# Designing a minibinder for endoribonuclease YbeY

The target is endoribonuclease YbeY from candidate phyla bacteria.

Target sequence: MPSAIMTIEFINHQEWGIDLKPFDPLIERLKEHVPFEQDGILNVIFVNDTYIQALNKAYRKIDAPTDVLSFNYQTDGHFSNLIGEIYISVDTAQKQAEAFHHSFSDELNKLFVHGFLHIHGHDHEYDEDYKMMHAIECEVLGGEI

Starting binder: MTERERRMARIAEALERMNLGDLLILLAAIERQGPEDSPEVREVRRLVQEELKARGDFKLYAA

Backbone model:
Amino acid sequence: MPSAIMTIEFINHQEWGIDLKPFDPLIERLKEHVPFEQDGILNVIFVNDTYIQALNKAYRKIDAPTDVLSFNYQTDGHFSNLIGEIYISVDTAQKQAEAFHHSFSDELNKLFVHGFLHIHGHDHEYDEDYKMMHAIECEVLGGEI
Amino acid sequence: MTERERRMARIAEALERMNLGDLLILLAAIERQGPEDSPEVREVRRLVQEELKARGDFKLYAA
Repeated sequence: MPSAIMTIEFINHQEWGIDLKPFDPLIERLKEHVPFEQDGILNVIFVNDTYIQALNKAYRKIDAPTDVLSFNYQTDGHFSNLIGEIYISVDTAQKQAEAFHHSFSDELNKLFVHGFLHIHGHDHEYDEDYKMMHAIECEVLGGEI
Repeated sequence: MTERERRMARIAEALERMNLGDLLILLAAIERQGPEDSPEVREVRRLVQEELKARGDFKLYAA
């Protein structure tokens, strides 16, 4: 059976251009490891530190930026087809790429895959979701995690 | 339905499509207006607050 028709939308909500082409092969590899089990929209939103700090303060009670926040909506029966939202701070990603000595694009790939798997990793009924999530991260990202 | 009621319904629909961060920013902007807001601004504030409450049903993950 083909995977469910999940649409991933990338939204650039900050000032710097983002090359989206590297995400296409990541999405194809993710489909090989994670069943895309429901129709709907997953928004991946690139923001600055100030924007994500407001979310972090509101929902985690931490008044600081972070690199990624993922919201998995329990939306069966809601008006929209919104599965979830993944917010990635490009400011923090740039700092982390420098600190970890890899490219900005590599860091965005890492944060996207991490946020994506979090949304899907807790839908499983079994205790091994975390270990499976990490293994998938390594395979999708080429083992550099 | 009155024209005002139609306008408020369109606003509520638009809010349902907004991402969570933009809803928070919109609310903060409305709150900076202070208590001297018009009746229409107060109604929009209520709609934003209602939408944020409705979205409270989610699981949150951080890196």

All structures and binding outcomes here are computer predictions, not measurements.

## The second helix and the terminal strand

Problem: Indicate whether the binder mutations Leu20Phe and Ala62Ile raise, lower or preserve predicted binding.

Solution: They lower it, so the starting design remains the incumbent. Binder Leu20, in the second helix, rests against target Leu55, Tyr59 and Phe71, while Ala62, on the binder's strand, touches target Arg60. Larger side chains may crowd these sites, but the candidate cannot be placed reliably.

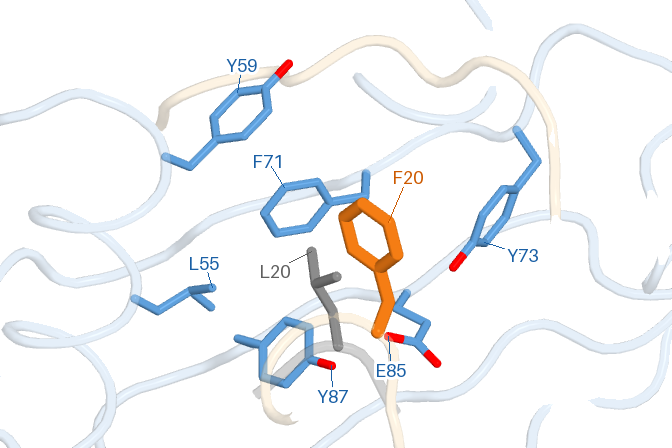
Leu20Phe near target Leu55, Tyr59 and Phe71, with the old side chain gray, the new one orange and target residues blue. Dashes in these pictures mark polar contacts in a single prediction; the discussion ignores those that don't recur across predictions.

Problem: Do Leu24Ile and Arg32Glu strengthen the binder's predicted hold?

Solution: Yes, modelled binding strengthens, and both are carried forward. Binder Ile24 keeps leucine's contacts with target Leu55, Ala58 and Tyr59 and adds Phe71. Binder Arg32 had no steady partner, whereas glutamate forms a salt bridge with target Lys57. Nearby, binder Leu20 shifts toward target Tyr73, and binder Ile25 gains target Ala54 and Leu55. Either packing or charge could explain the gain.

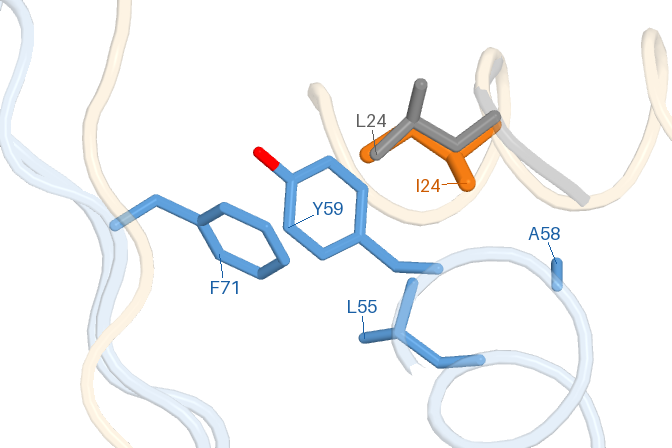
Leu24Ile among target Leu55, Ala58, Tyr59 and Phe71, with the old binder laid onto the new pose.

Problem: Would you expect Ala28Arg and Glu32Trp to destabilise the complex?

Solution: Yes, severe destabilisation is predicted, with no dependable pose. Binder Ala28 lies against target Ala58, where arginine may not fit, and tryptophan cannot keep the salt bridge to target Lys57.

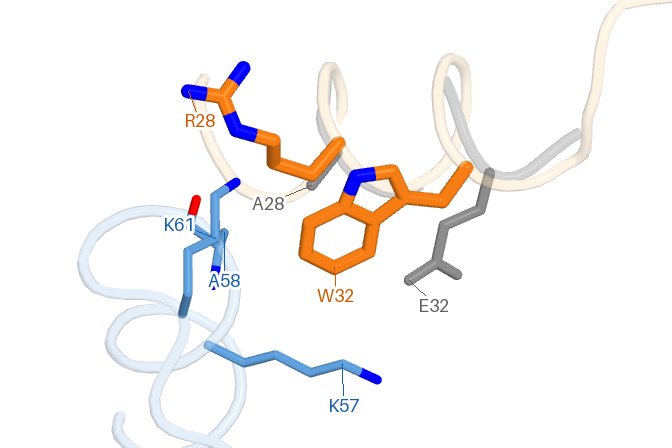
Glu32Trp and Ala28Arg laid onto the incumbent's pose, near target Lys57, Ala58 and Lys61.

Problem: Describe the change in predicted affinity from Leu20Glu, Lys59Leu and Leu60Gly.

Solution: Predicted affinity falls sharply, and the pose is uncertain. Binder Leu20 and Leu60 both contact target Phe71, so charging one and stripping the other plausibly dismantles a hydrophobic cluster. Binder Lys59 touches target Gln74 and pairs with target Asn72 through its backbone, a bond leucine could in principle keep.

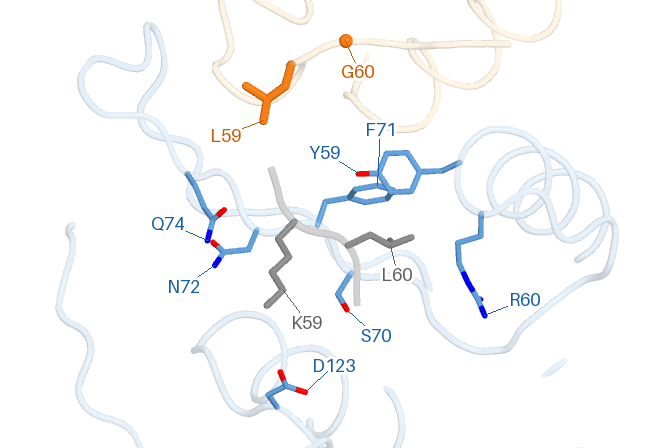
Leu60Gly and Lys59Leu laid onto the incumbent's pose, near target Tyr59, Phe71 and Asn72.

Problem: Do Gly21Ser, Gly56Ala and Leu60Arg raise, lower or preserve predicted binding?

Solution: They lower it greatly, leaving no trustworthy placement. Binder Gly21 hydrogen-bonds through its backbone to target Tyr87, and binder Gly56 only grazes target Thr75. The new arginine replaces a leucine lying against target Arg60, so charge repulsion may contribute.

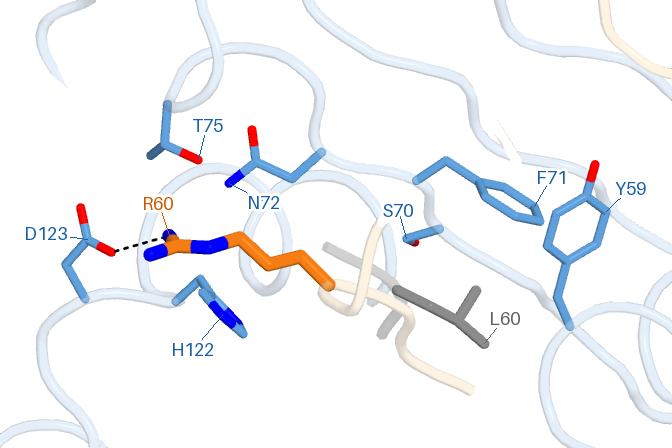
Leu60Arg near target Tyr59, Ser70 and Phe71.

## The loops and neighbouring helices

Problem: Do Asn19Phe and Asp57Pro tighten the modelled grip on the target?

Solution: Yes, predicted binding strengthens, and this candidate becomes the incumbent. Binder Asn19 touched only target Ile45; phenylalanine also reaches Ile11, His13 and Glu85, plausibly burying more nonpolar surface. In another loop, binder Pro57 keeps the backbone bond to target Gln74 and adds packing against it. Either mutation could be responsible.

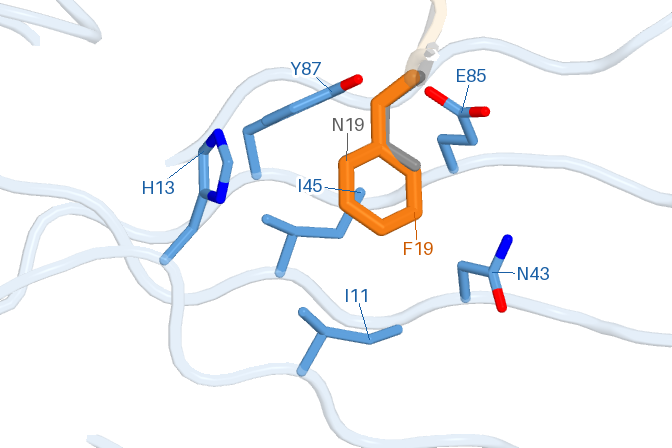
Asn19Phe beside target Ile11, His13, Ile45 and Glu85.

Problem: Would you expect Phe19Trp, Leu20His and Asp22Ile to destabilise the complex?

Solution: Yes, a large loss of stability is predicted. Binder Trp19 loses contact with target Glu85, and binder Ile22 forfeits aspartate's hydrogen bonds to target His13 and Tyr51. Binder His20 gains hydrogen bonds to target Tyr59 and Tyr73, but brings a polar ring against Phe71, which may be costly.

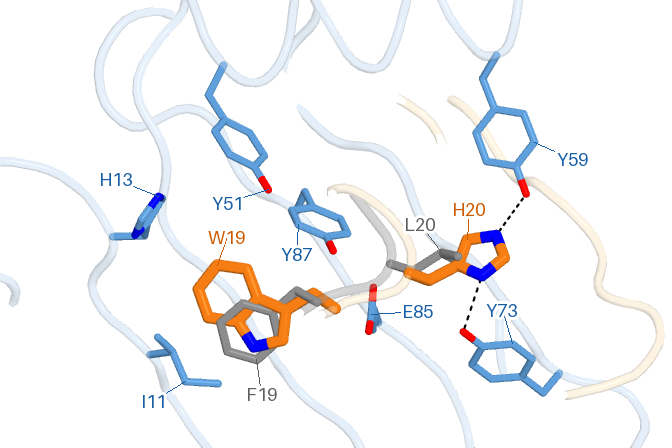
Phe19Trp and Leu20His near target Ile11, His13, Tyr59 and Tyr73.

Problem: Describe how predicted affinity responds to Ala54Arg and Pro57Asp.

Solution: It holds about steady, and neither is kept. Arg54, in the binder's third helix, reaches target Phe79 where alanine had no partner. Binder Asp57 keeps the backbone bond to target Gln74 but loses proline's packing. The effects may cancel, or both may be small.

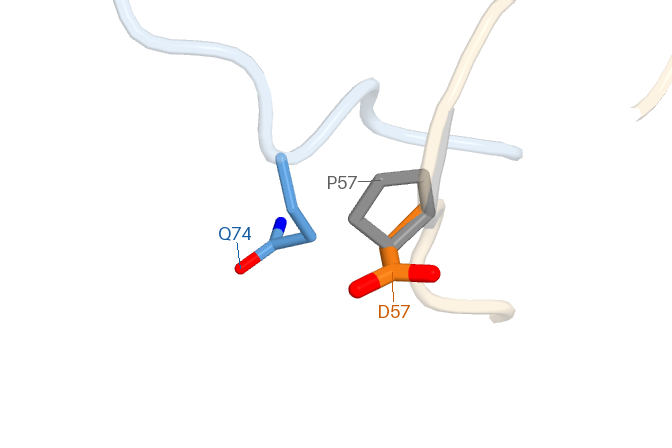
Pro57Asp beside target Gln74.

Problem: Indicate whether Phe19Tyr, Gly21Phe and Glu32Lys raise, lower or preserve predicted binding.

Solution: They lower it steeply, and no clear pose emerges. Tyrosine adds a hydroxyl to the ring lying on target Ile11 and Ile45, phenylalanine may crowd glycine's approach to target Tyr87, and lysine may repel target Lys57.

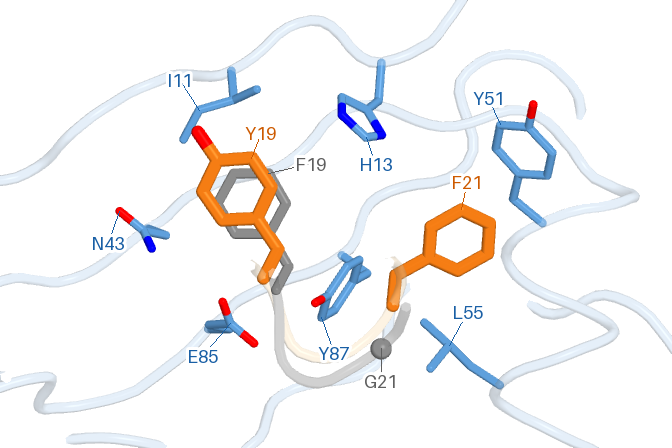
Phe19Tyr and Gly21Phe near target Ile11, His13, Tyr51 and Tyr87.

Problem: Do Leu20Val and Ile24Leu strengthen the predicted hold?

Solution: No, modelled binding gets weaker. Binder Val20 still touches target Phe71 and Tyr73 but loses the backbone bond to Tyr87, and binder Leu24 loses target Ala58. The salt bridge to target Lys57 also disappears. Short, branched valine may seat the helix less well.

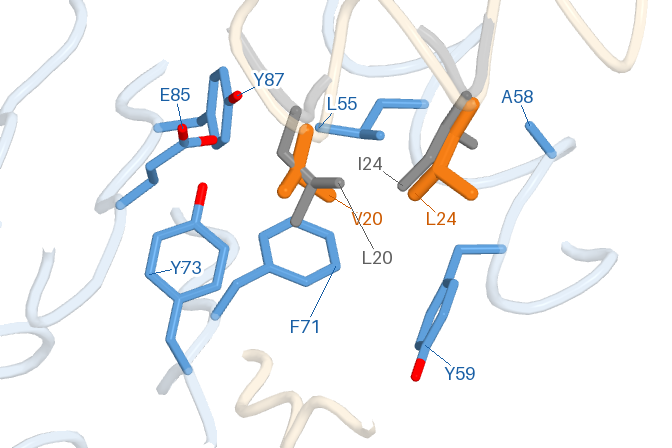
Ile24Leu and Leu20Val among target Ala58, Phe71, Tyr73 and Tyr87.

Problem: Would you expect Glu32Gly and Ala54Leu to destabilise the complex?

Solution: No, predicted stability stays about the same, and the incumbent stands. Binder Leu54, like alanine, finds no steady partner. Glycine removes the salt bridge to target Lys57, suggesting that this bridge matters little.

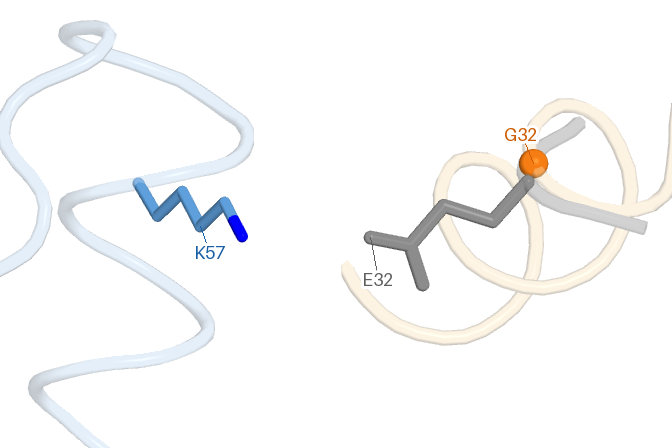
Glu32Gly beside target Lys57.

## The strand and the helical bundle

Problem: Describe the change in predicted affinity from Ala54Arg, Leu60Met and Ala63Gly.

Solution: Predicted affinity rises, and all three are carried forward. Binder Arg54 again reaches target Phe79. Binder Met60 retains target Tyr59, Arg60 and Phe71 but releases Leu69. Where binder Ala63 merely brushed target His114, glycine makes backbone hydrogen bonds to His114 and Val68. Its flexibility may help extend the strand pairing, though no mutation is tested alone.

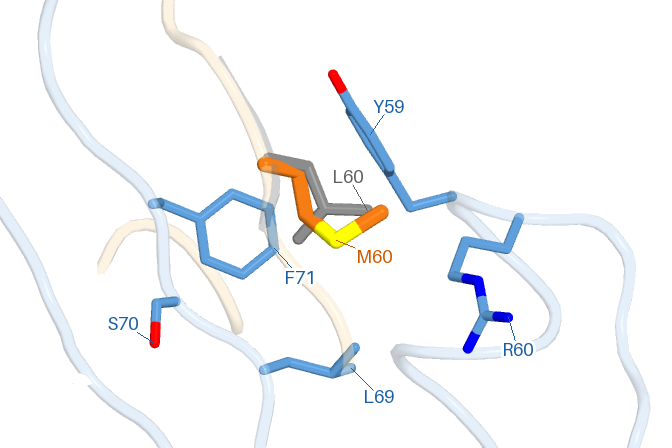
Leu60Met among target Tyr59, Arg60, Leu69 and Phe71.

Problem: Do Ile24Leu and Val41Glu raise, lower or preserve predicted binding?

Solution: They roughly preserve it, and neither is kept. Binder Leu24 gives up target Ala58, while position 41 in the third helix stays out of contact. This hints that Leu20Val drove the earlier loss alongside Ile24Leu.

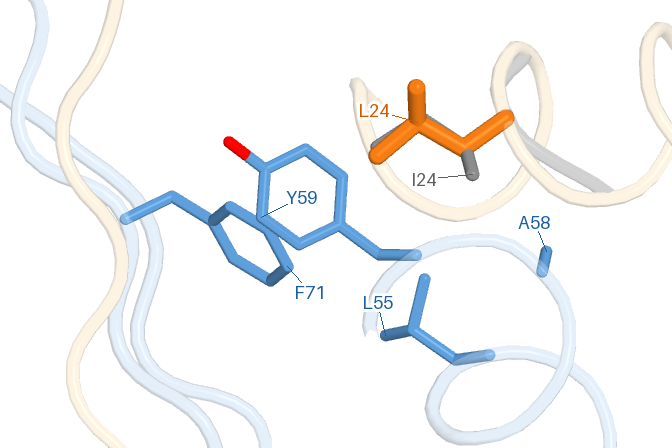
Ile24Leu beside target Leu55, Ala58, Tyr59 and Phe71.

Problem: Do Pro35Glu and Asp37Leu strengthen the modelled hold?

Solution: No, predicted binding stays roughly where it was, and the incumbent remains. Neither binder loop position engages the target steadily, before or after.

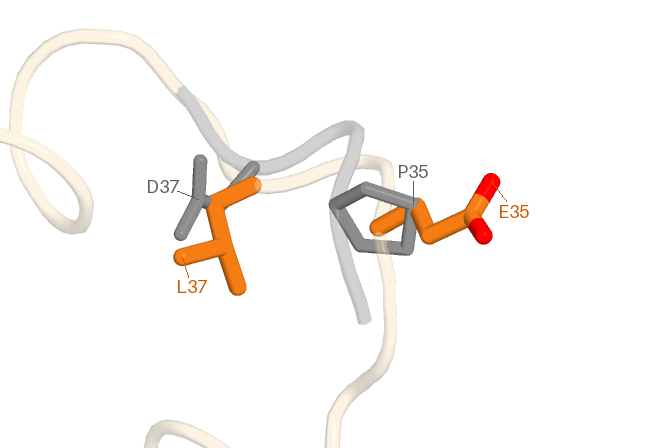
Pro35Glu and Asp37Leu, with no target residue near enough to draw.

Problem: Would you expect Arg17Lys, Ile24Leu and Val41Glu to destabilise the complex?

Solution: No, computed stability is about unchanged, and none is adopted. Binder positions 17, in the first helix, and 41 make no lasting target contact with either side chain. Binder Leu24 still covers target Leu55, Tyr59 and Phe71, which appears sufficient.

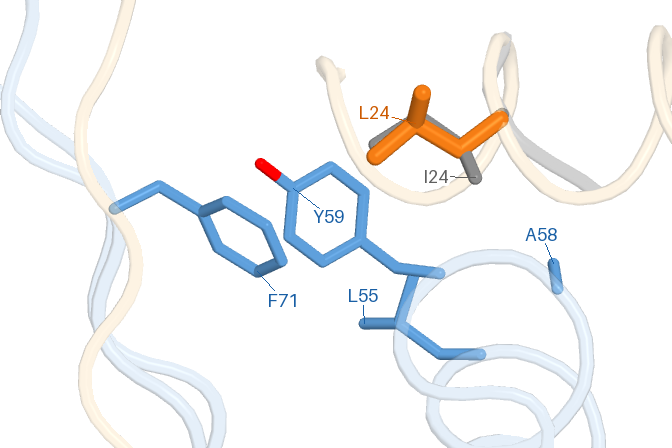
Ile24Leu near target Leu55, Ala58, Tyr59 and Phe71.

Problem: Describe how predicted affinity responds to Ile24Leu and Glu36Arg.

Solution: It holds about steady, leaving the incumbent in place. Binder Leu24 again loses target Ala58, and the charge reversal falls on a binder loop position without a target partner.

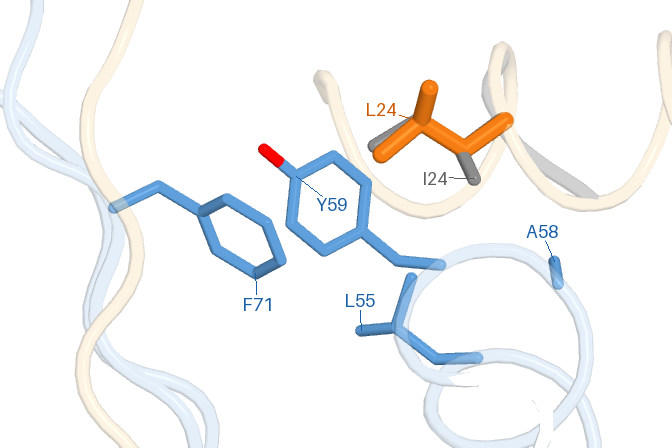
Ile24Leu facing target Leu55, Ala58, Tyr59 and Phe71.

Problem: Indicate whether Met60Phe and Gly63Val raise, lower or preserve predicted binding.

Solution: They lower it. Binder Phe60 adds target Leu69 to methionine's contacts, while binder Val63 trades glycine's hydrogen bonds to target Val68 and His114 for packing. The lost bonds may outweigh the new contacts, or the rigid ring may fit less well.

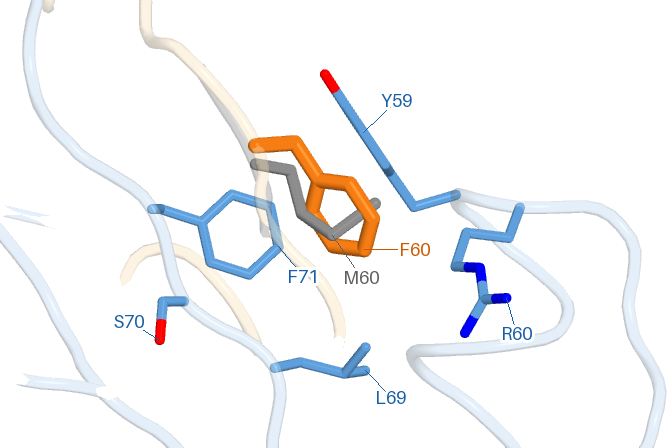
Met60Phe among target Tyr59, Arg60, Leu69 and Phe71.

Problem: Do Gly21Met, Phe58Gln and Lys59Asn strengthen the predicted hold?

Solution: No, modelled binding gets far weaker, with no reliable pose. Methionine may crowd target Tyr87, glutamine removes the ring lying against target Tyr59 and Phe71, and asparagine may suit the strand pairing with target Asn72 less well than lysine.

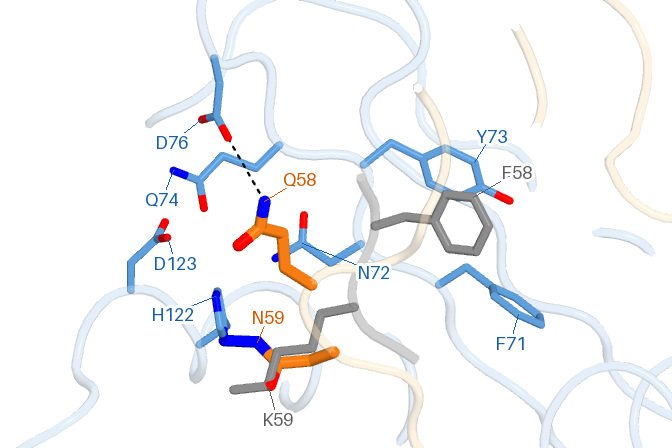
Lys59Asn and Phe58Gln near target Phe71, Asn72, Tyr73 and Gln74.

Problem: Would you expect Glu3Ala and Ile24Leu to destabilise the complex?

Solution: No, predicted stability is much the same, and neither is kept. Binder position 3 stays out of contact. Binder Leu24 loses target Ala58 and Tyr59 but retains Leu55 and Phe71, apparently enough.

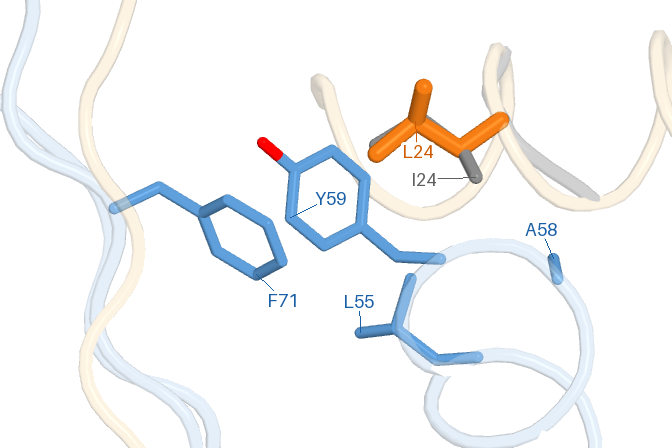
Ile24Leu alongside target Leu55, Ala58, Tyr59 and Phe71.

## The whole interface

The best design carries Asn19Phe, Leu24Ile, Arg32Glu, Ala54Arg, Asp57Pro, Leu60Met and Ala63Gly. Its interface is confidently modelled, and its predicted binding is far better than the start's.

Final binder: MTERERRMARIAEALERMFLGDLIILLAAIEEQGPEDSPEVREVRRLVQEELKRRGPFKMYAG

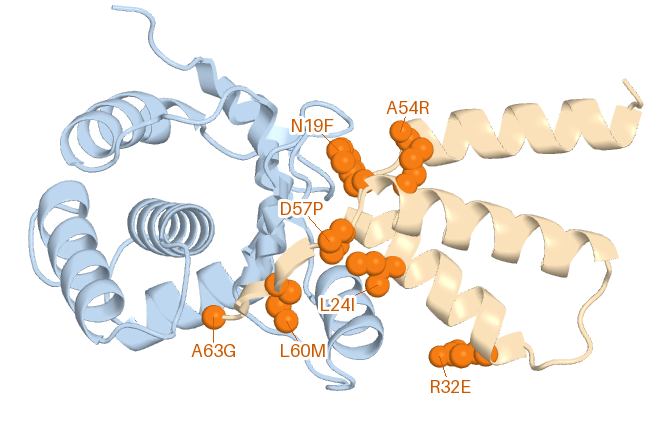
The final complex, with the target pale blue, the binder pale orange and side chains that differ from the start as orange spheres.

The predictions favor hydrophobic cover for target Leu55, Tyr59, Phe71 and Tyr73, supplied by binder Leu20, isoleucine or leucine at 24, Ile25, Phe58, and methionine or leucine at 60. Beside this patch, they favor binder Phe19 on target Ile11 and Ile45, and binder Asp22 hydrogen-bonded to target Tyr51. They also favor backbone pairing from binder Pro57 to a flexible Gly63, along target Gln74, Asn72, Ser70 and Val68. Binder Arg54 adds contact with target Phe79, while the salt bridge to target Lys57 appears optional.

The predictions disfavor candidates with larger side chains at binder positions 21 or 28, polar or charged ones at 20, 58 or 60, or valine at 20 or 63. Because these mutations came in combinations, each warning is an inference.